The binder covers a mostly helical surface of a DUF4332 domain-containing protein from Geminocystaceae. This surface mixes basic side chains, nonpolar patches and a loop of small residues. The binder is a 92-residue minibinder that meets it with an N-terminal loop and three helices.

Target sequence: MTRFVIKIENLPGISNQDIQILNNAKIFTNLDLLNQGYEKNKRILLAQKISINIRQLSKWIALADLAGVKSVNSQYCGLLLHAGIASLESLSQAKAPSLQRQILRLQVATLKRRDLCPSVSLIQQWITEAQKLVRL

Starting binder: HRPRRLFSDDEQLELEFFYFIEHAEKQFEGKSPEERRERYKEEFRLYVEVFFGGASREEKRRRFQIFISVLEEEGNYEALEAVEEVMEEVLQ

The two are predicted to dock like this:
């Protein structure tokens, strides 16, 4: 099993200006971003090089990592980050019913979008796929 | 062979909190300063309810201190005032 690849323009919430900044640094996909930012020291250097706040860059890197799970991809990586999952390792350790309840509580309280809560079976698929990627 | 972690435990807390606040404040961006202050407190109370379950008093204090540091570094003083108020409520 290999990481699913997305273009960085598909990261949730990324602006056209930020896409151009990343492209100018030879970052075109989630894998490019992870390759340049998987270590803290590399993230600090990259953030300085492209003049981006380190927390903003870390957000994109977390989304890039999560989007590498095919059943998550760009559609669900933002939801997972909102629910407190910032990496494949964290996702691989989650329990699907517990994660679903957390997502539901946040969506009902903040977004009032009950119909957007993923099923437990879909969330289990996310977790299972993340576990396979982490073991590699 | 232990897998390499993308973020340390503290980095993950900082990032998750940063994303939560960034996401939440968009929902009240156009409100008056007084309304925004109340919305920040509401969001932080929710955050504590969802994520601090089972944590000891000392662990809660540690996490609040991390959140305060994040908000100070970002210069988000509106959110900072709200976090400090909620911290006093939670830690009494």
């Amino acid at each position: 099993m290999t990481r699913f690849v997305i273009k960085i323009e598909n990261l949730p919430g990324i602006s056209n200006q930020d896409i151009q900044i990343l492209n100018n640094a030879k970052i075109f996909t989630n894998l490019d971003l992870l390759n340049q930012g998987y270590e803290k020291n590399k993230r600090i250097l990259l953030a300085q090089k492209i003049s981006i706040n380190i927390r903003q860059l870390s957000k994109w890197i977390a989304l890039a990592d999560l989007a590498g799970v095919k059943s998550v991809n760009s559609q669900y990586c933002g939801l997972l980050l909102h629910a407190g999952i910032a990496s494949l390792e964290s996702l691989s350790q989650a329990k699907a019913p517990s994660l679903q309840r957390q997502i539901l509580r946040l969506q009902v309280a903040t977004l009032k979008r009950r119909d957007l809560c993923p099923s437990v079976s879909l969330i289990q698929q996310w977790i299972t796929e993340a576990q396979k990627l982490v073991r590699l | 062979h232990r897998p390499r972690r993308l973020f340390s435990d503290d980095e993950q807390l900082e990032l998750e909190f940063f994303y939560f606040i960034e996401h939440a404040e968009k929902q009240f961006e156009g409100k008056s300063p007084e309304e925004r202050r109340e919305r920040y407190k509401e969001e932080f109370r929710l955050y504590v309810e969802v994520f601090f379950g089972g944590a000891s008093r000392e662990e809660k204090r540690r996490r609040f201190q991390i959140f305060i540091s994040v908000l100070e570094e970002e210069g988000n003083y509106e959110a900072l005032e709200a976090v400090e108020e909620v911290m006093e409520e939670v830690l009494q």

All structures and binding effects here are model predictions, not experimental findings. Each step mutates the parent, meaning the best design so far, and is compared with it.

## Step 1

What does E22→P, in the binder's first helix, do?

Result: The modelled interaction gets weaker. E22 forms a salt bridge with target K59, whereas proline makes no steady contact. The pose shifts, and binder E14 loses its bridge to target R55. Proline lacks the backbone NH that a helix needs, so distortion is a plausible cause.

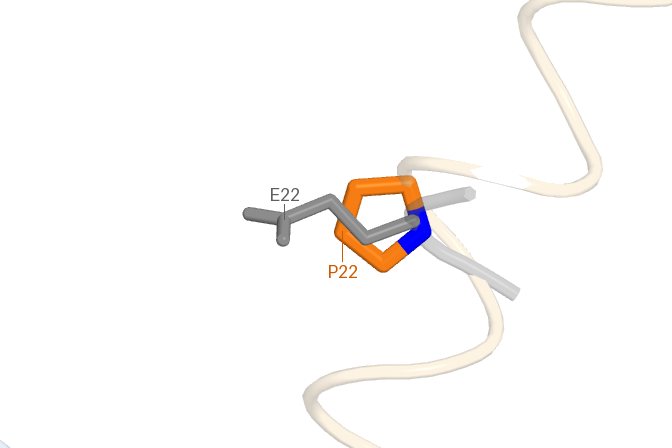
E22→P, with the old binder laid onto the new pose, old side chain gray and new orange; target residues, blue in close-ups, are too distant to appear. Only one of the repeated predictions is pictured each time, with dashes for its possible hydrogen bonds; the text goes by what most predictions agree on, which may be fewer bonds.

## Step 2

How does E22→K fare at the same position?

Result: It ranks about level with the parent. Lysine also gives up the bridge to target K59, and the pose again shifts. That bridge therefore seems dispensable, which suggests that proline's cost comes from its effect on the backbone.

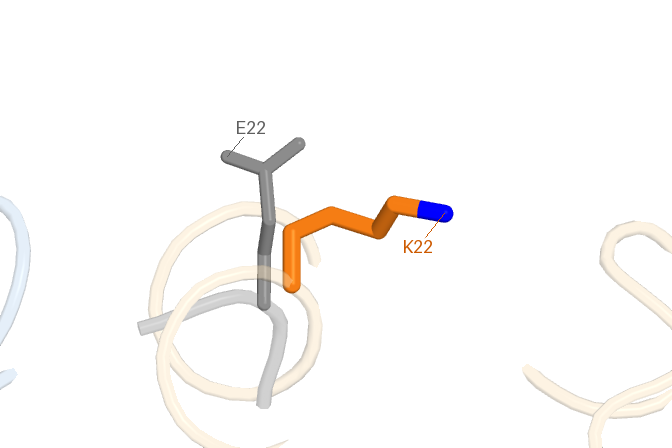
E22→K, with the old binder laid onto the new pose and no target residue near enough to draw.

## Step 3

What follows from F7→I in the N-terminal loop, E22→F in helix 1 and E49→K in helix 2?

Result: The variant is far less likely to bind, by the model, and has no reliable pose. In the parent, F7 rests against target R43, S58, A62 and A86, while E22 and E49 pair with target K59 and R105. A smaller side chain at 7 and lost charge pairing could both contribute.

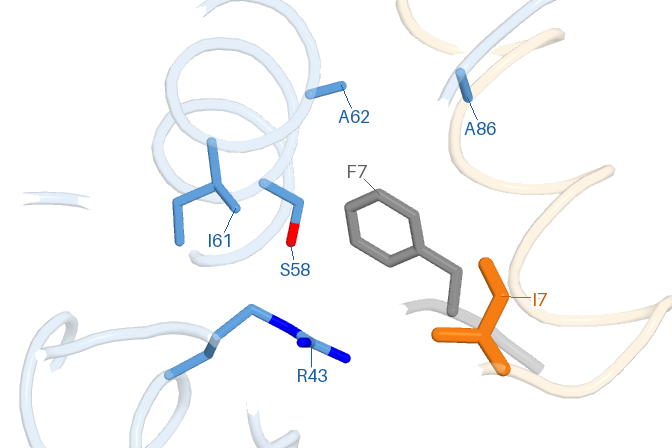
F7→I, laid onto the parent's pose, with target R43, S58, I61, A62 and A86.

## Step 4

What happens with R4→V and L6→F in the loop, plus Y19→T in helix 1?

Result: Together they are expected to reduce affinity greatly. Position 4 goes from no steady contact to grazing target E89. F6 keeps the leucine's contacts with target Y38, D65 and R43 but trades I61 for L34. T19 still touches target L81 and H82, yet misses K59, which tyrosine reaches. Losing that broad ring may matter, though no mutation is isolated.

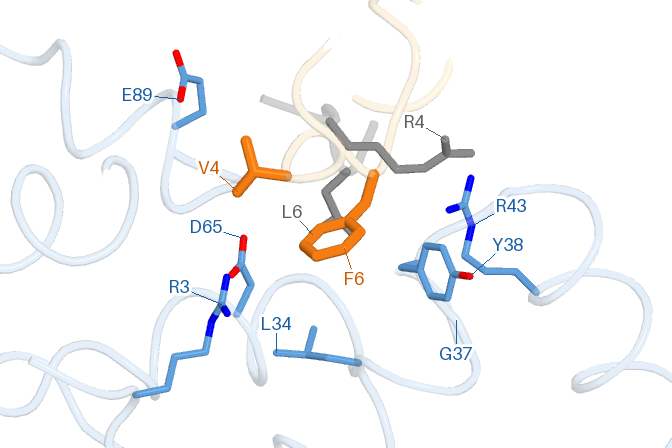
L6→F and R4→V, with target residues including L34, Y38, R43, D65 and E89.

## Step 5

How does helix 1 respond to E11→K, Y19→R and F20→Y?

Result: The design ranks far lower, and the model cannot place it with confidence. In the parent, E11 lies against target K40 and bridges to R43, Y19 touches K59, L81 and H82, and F20 also meets H82. Two new positive charges beside basic target residues could cause repulsion, but their separate effects are unknown.

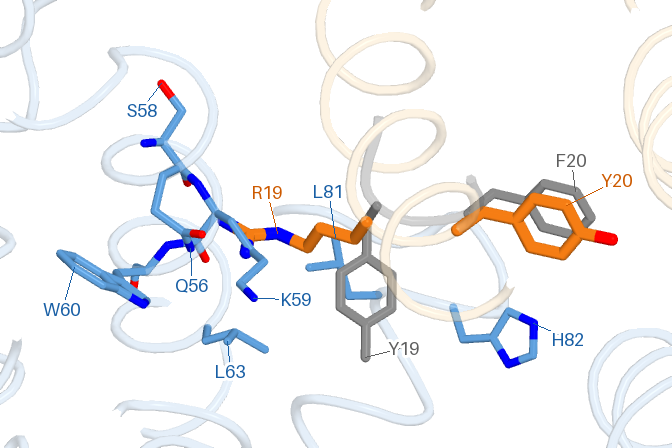
Y19→R and F20→Y, laid onto the parent's pose, with target residues including K59, L81 and H82.

## Step 6

What comes of F7→N in the loop with F18→W and E22→T in helix 1?

Result: The modelled interaction gets much weaker, and no dependable pose emerges. Asparagine puts a small polar group where F7's ring packs. Tryptophan adds bulk where F18 meets target R55, and threonine removes the charge facing target K59. Any of these could contribute.

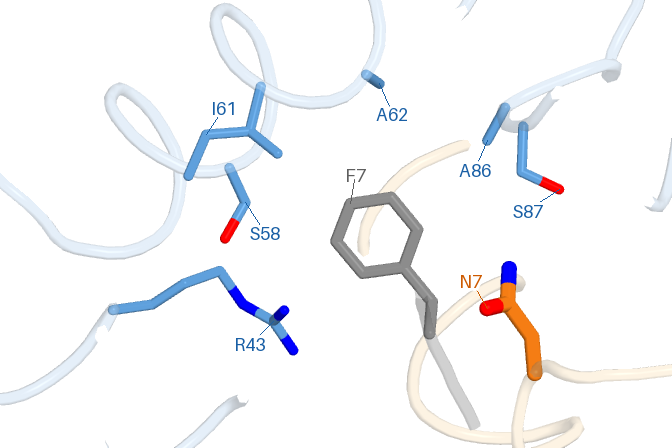
F7→N, laid onto the parent's pose, with target residues including R43, S58, A62 and A86.

## Step 7

What does F7→L do alone?

Result: By the model, binding becomes far less likely, with the pose left uncertain. Leucine is hydrophobic too, so the site among target R43, S58, A62 and A86 appears to need the size and flat shape of phenylalanine. Losing the ring could also be enough to explain steps 3 and 6.

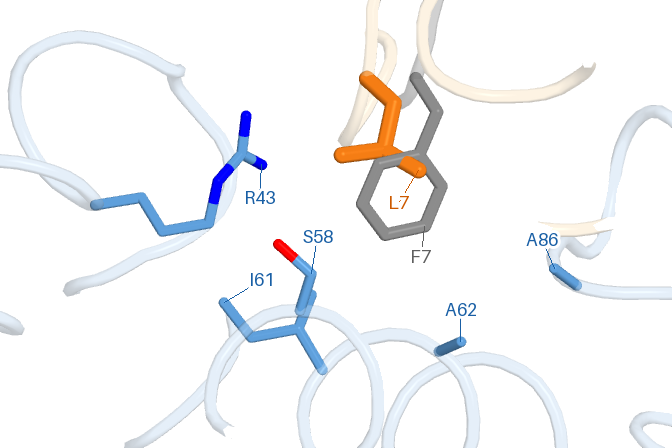
F7→L, with target R43, S58, I61, A62 and A86.

## Step 8

What is the effect of Q12→E, early in helix 1?

Result: It is expected to enhance affinity, and this variant becomes the parent. Like glutamine, E12 lies against target A86 and hydrogen-bonds to S90, but it also bonds to S87. A carboxylate accepts hydrogen bonds through both oxygens, which plausibly suits these serines. Elsewhere, binder E11 gains a salt bridge to target K40, and binder F18 and E22 reach target Q56.

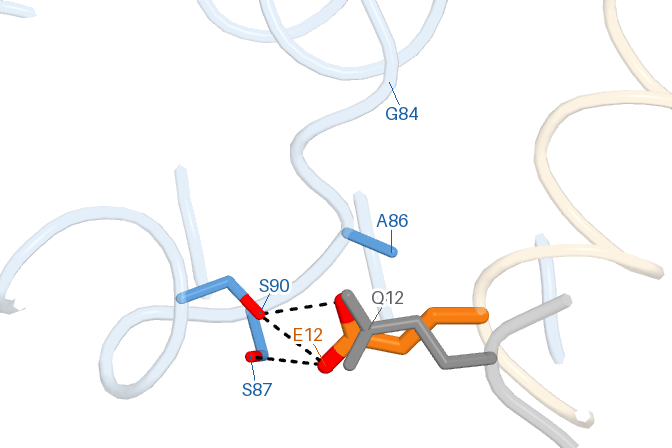
Q12→E, with target G84, A86, S87 and S90.

## Step 9

How does the new parent take F7→I with E49→A and F51→R in helix 2?

Result: The variant ranks far lower. I7 only brushes target R43 and A86, losing the ring's packing on S58 and A62. A49 gives up a marginal contact with target R105. R51 hydrogen-bonds to the backbone of target H82 and A83, replacing F51's packing on A83, Q102 and L106. The loss fits the other changes at position 7, though F51→R may add to it.

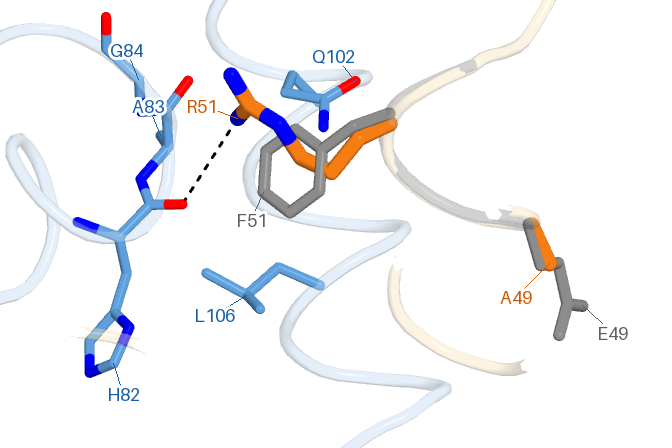
F51→R and E49→A, with target H82, A83, G84, Q102 and L106.

## Step 10

What does E43→M, in the binder's second helix, change?

Result: Predicted affinity stays about the same, and the parent is kept. Neither glutamate nor methionine touches the target steadily, so the new hydrophobic side chain seems to have nothing to bury against at the interface.

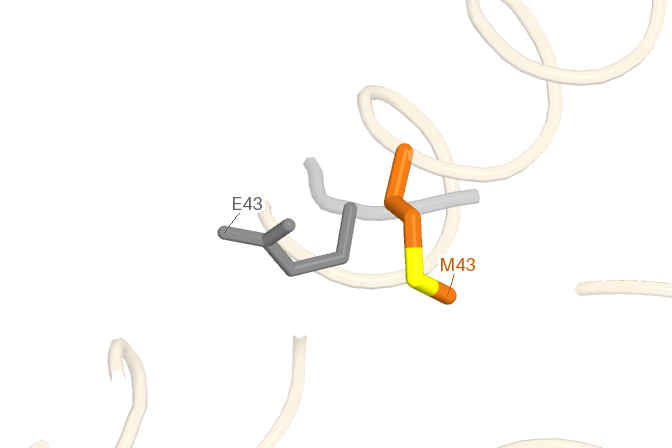
E43→M, with no target residue close enough to show.

## Step 11

What about R4→F and L6→Y in the loop, with E16→P in helix 1?

Result: The modelled interaction is essentially unchanged. F4 exchanges the arginine's contacts in this parent, target Y38 and E39, for V134. Y6 keeps target Y38, I61, D65 and the backbone bond to R43, swapping S87 for L34. P16 adds target L81 and A86 to G84. That extra packing may offset helix strain, though gains and losses cannot be separated.

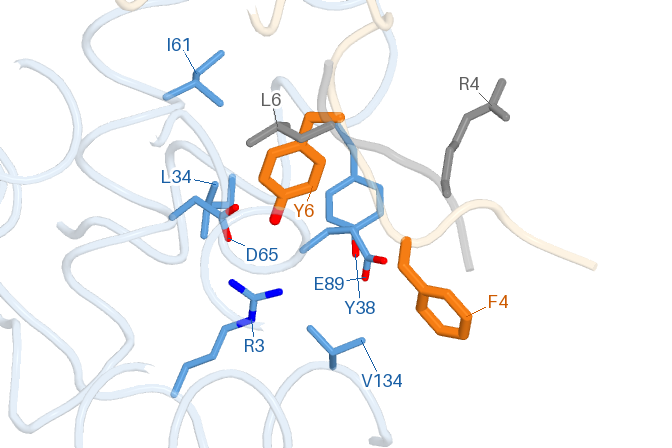
L6→Y and R4→F, with target residues including L34, Y38, I61, D65 and V134.

## Step 12

What happens with one mutation in each helix, H23→V, E42→K and E73→D?

Result: The design is more likely to bind, by the model, and all three mutations carry forward. V23 settles against target H82, which histidine only skims. The shorter D73 keeps the salt bridge to target R55 and now packs against it too. Position 42 has no steady contact before or after. Binder L46 also gains target L106. A closer fit may explain the gain, but no single mutation can be credited.

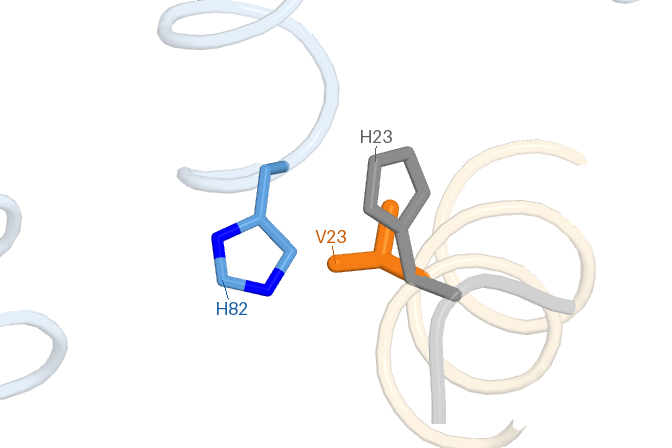
H23→V, with target H82.

## Step 13

How does E43→M behave in this parent?

Result: The ranking again hardly moves. Binder position 43 still makes no steady target contact with either side chain, consistent with a site outside the interface.

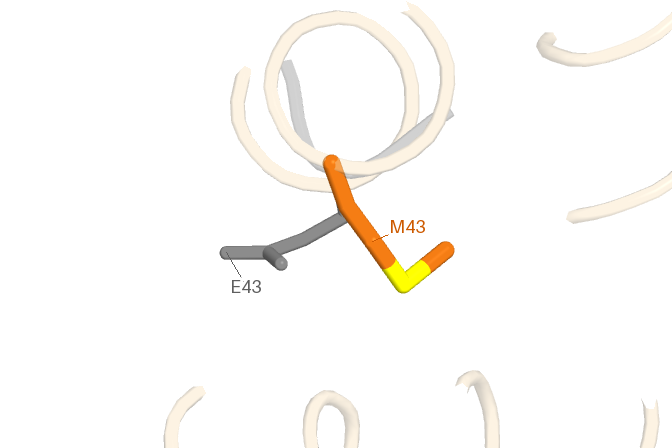
E43→M, with no target residue within drawing range.

## Step 14

What follows from Y47→F in helix 2?

Result: The variant is about as likely to bind as the parent, by the model. Neither ring contacts the target steadily, so the hydroxyl appears unnecessary. Other contacts rearrange with no net effect: binder L15 gains target L81, for example, while binder E12 loses its bond to target S87.

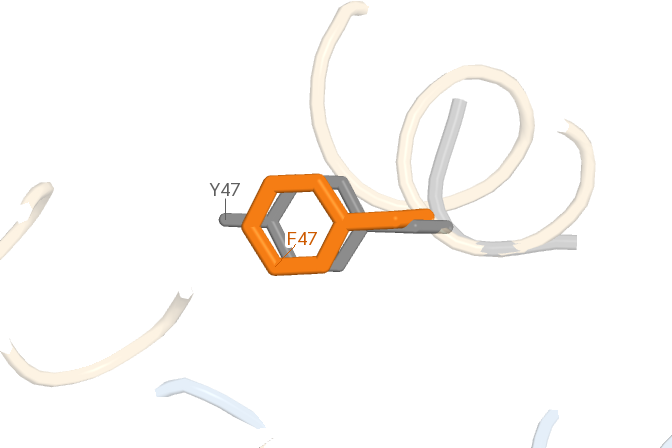
Y47→F, with no target residue near enough to appear.

## Step 15

How do S8→K in the loop, E16→A in helix 1 and V50→I in helix 2 fare?

Result: The modelled interaction gets weaker. K8 forms a salt bridge with target E89, where serine has no steady contact. A16 keeps target G84 but loses A86, and I50 meets the same Q102, R105 and L106 as valine. The pose shifts, and binder L6 loses target Y38, I61 and its backbone bond to R43. That loosening of the loop may outweigh the new bridge.

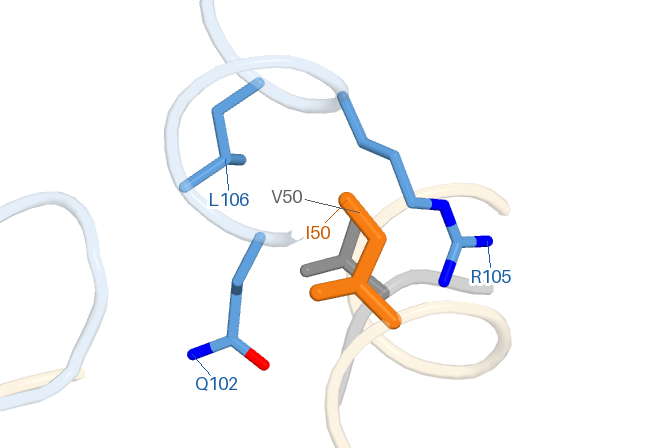
V50→I, with target Q102, R105 and L106.

## Step 16

What does E49→D do in helix 2?

Result: Little change in affinity is expected, so the parent stays. E49 has only a glancing contact with target R105, whereas D49 makes a salt bridge and a backbone hydrogen bond to it. The contacts do not explain why this brings no gain.

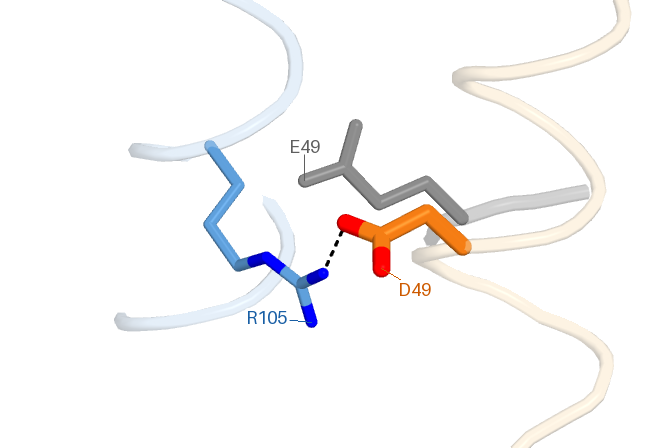
E49→D, with target R105.

## Step 17

What comes of E16→Q and F18→D in helix 1 with F51→Y in helix 2?

Result: The combination is expected to reduce affinity. Q16 and Y51 both hydrogen-bond to the backbone of target H82, but Q16 loses target A86, and Y51 loses G84 and L106. D18 keeps target R55 and trades Q56 for a salt bridge to K59. Binder E11 also loses its bridge to target R43. The new polar bonds apparently fail to make up for these losses.

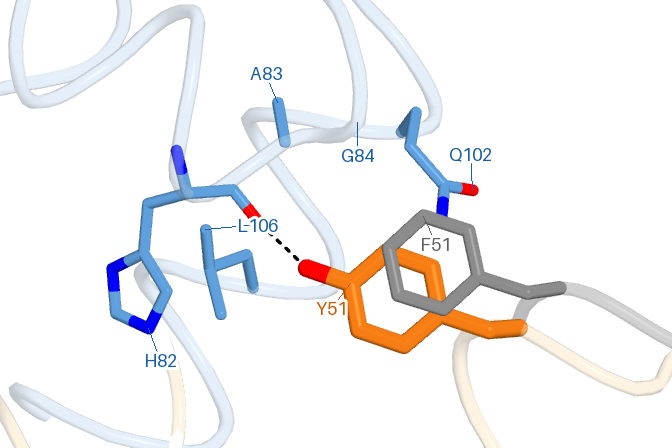
F51→Y, with target H82, A83, G84, Q102 and L106.

## What the target wants

The best design comes from step 12 and carries Q12→E, H23→V, E42→K and E73→D. It ranks far higher than the start, and its predicted interface is confident.

Final binder: HRPRRLFSDDEELELEFFYFIEVAEKQFEGKSPEERRERYKKEFRLYVEVFFGGASREEKRRRFQIFISVLEDEGNYEALEAVEEVMEEVLQ

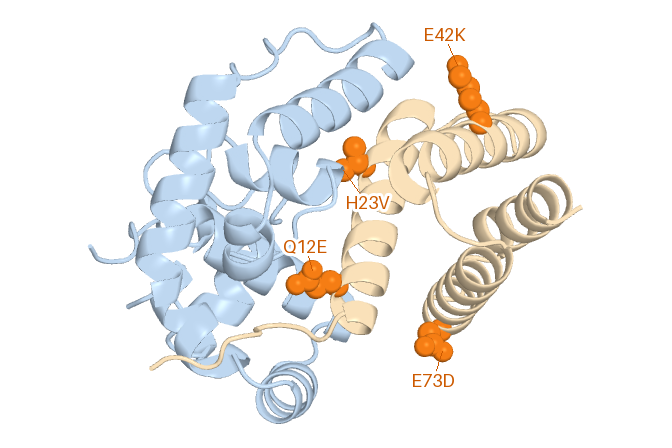
The final complex, with the target pale blue, the binder pale orange and side chains that differ from the start as orange spheres.

The predictions most clearly favor phenylalanine at binder position 7, against target R43, S58 and A62, and glutamate at 12, facing target S87 and S90. Beside F7, they favor keeping L6 seated on target Y38 and I61, although tyrosine is tolerated in one combination.

With less direct support, they favor aromatic rings at binder 18, 19 and 51, a small nonpolar residue at 23 against target H82, and hydrophobic L46 and V50 against target L106. Acidic side chains suit the basic patches, with binder E11 facing target K40 and R43, and binder E14, D73 and E74 around target R55. Binder positions 43, 47 and 49 accept the single mutations tried.

The predictions argue against replacing F7 or putting proline at 22. They also caution against positive charges at 11 and 19, and against trading established packing for extra salt bridges or hydrogen bonds.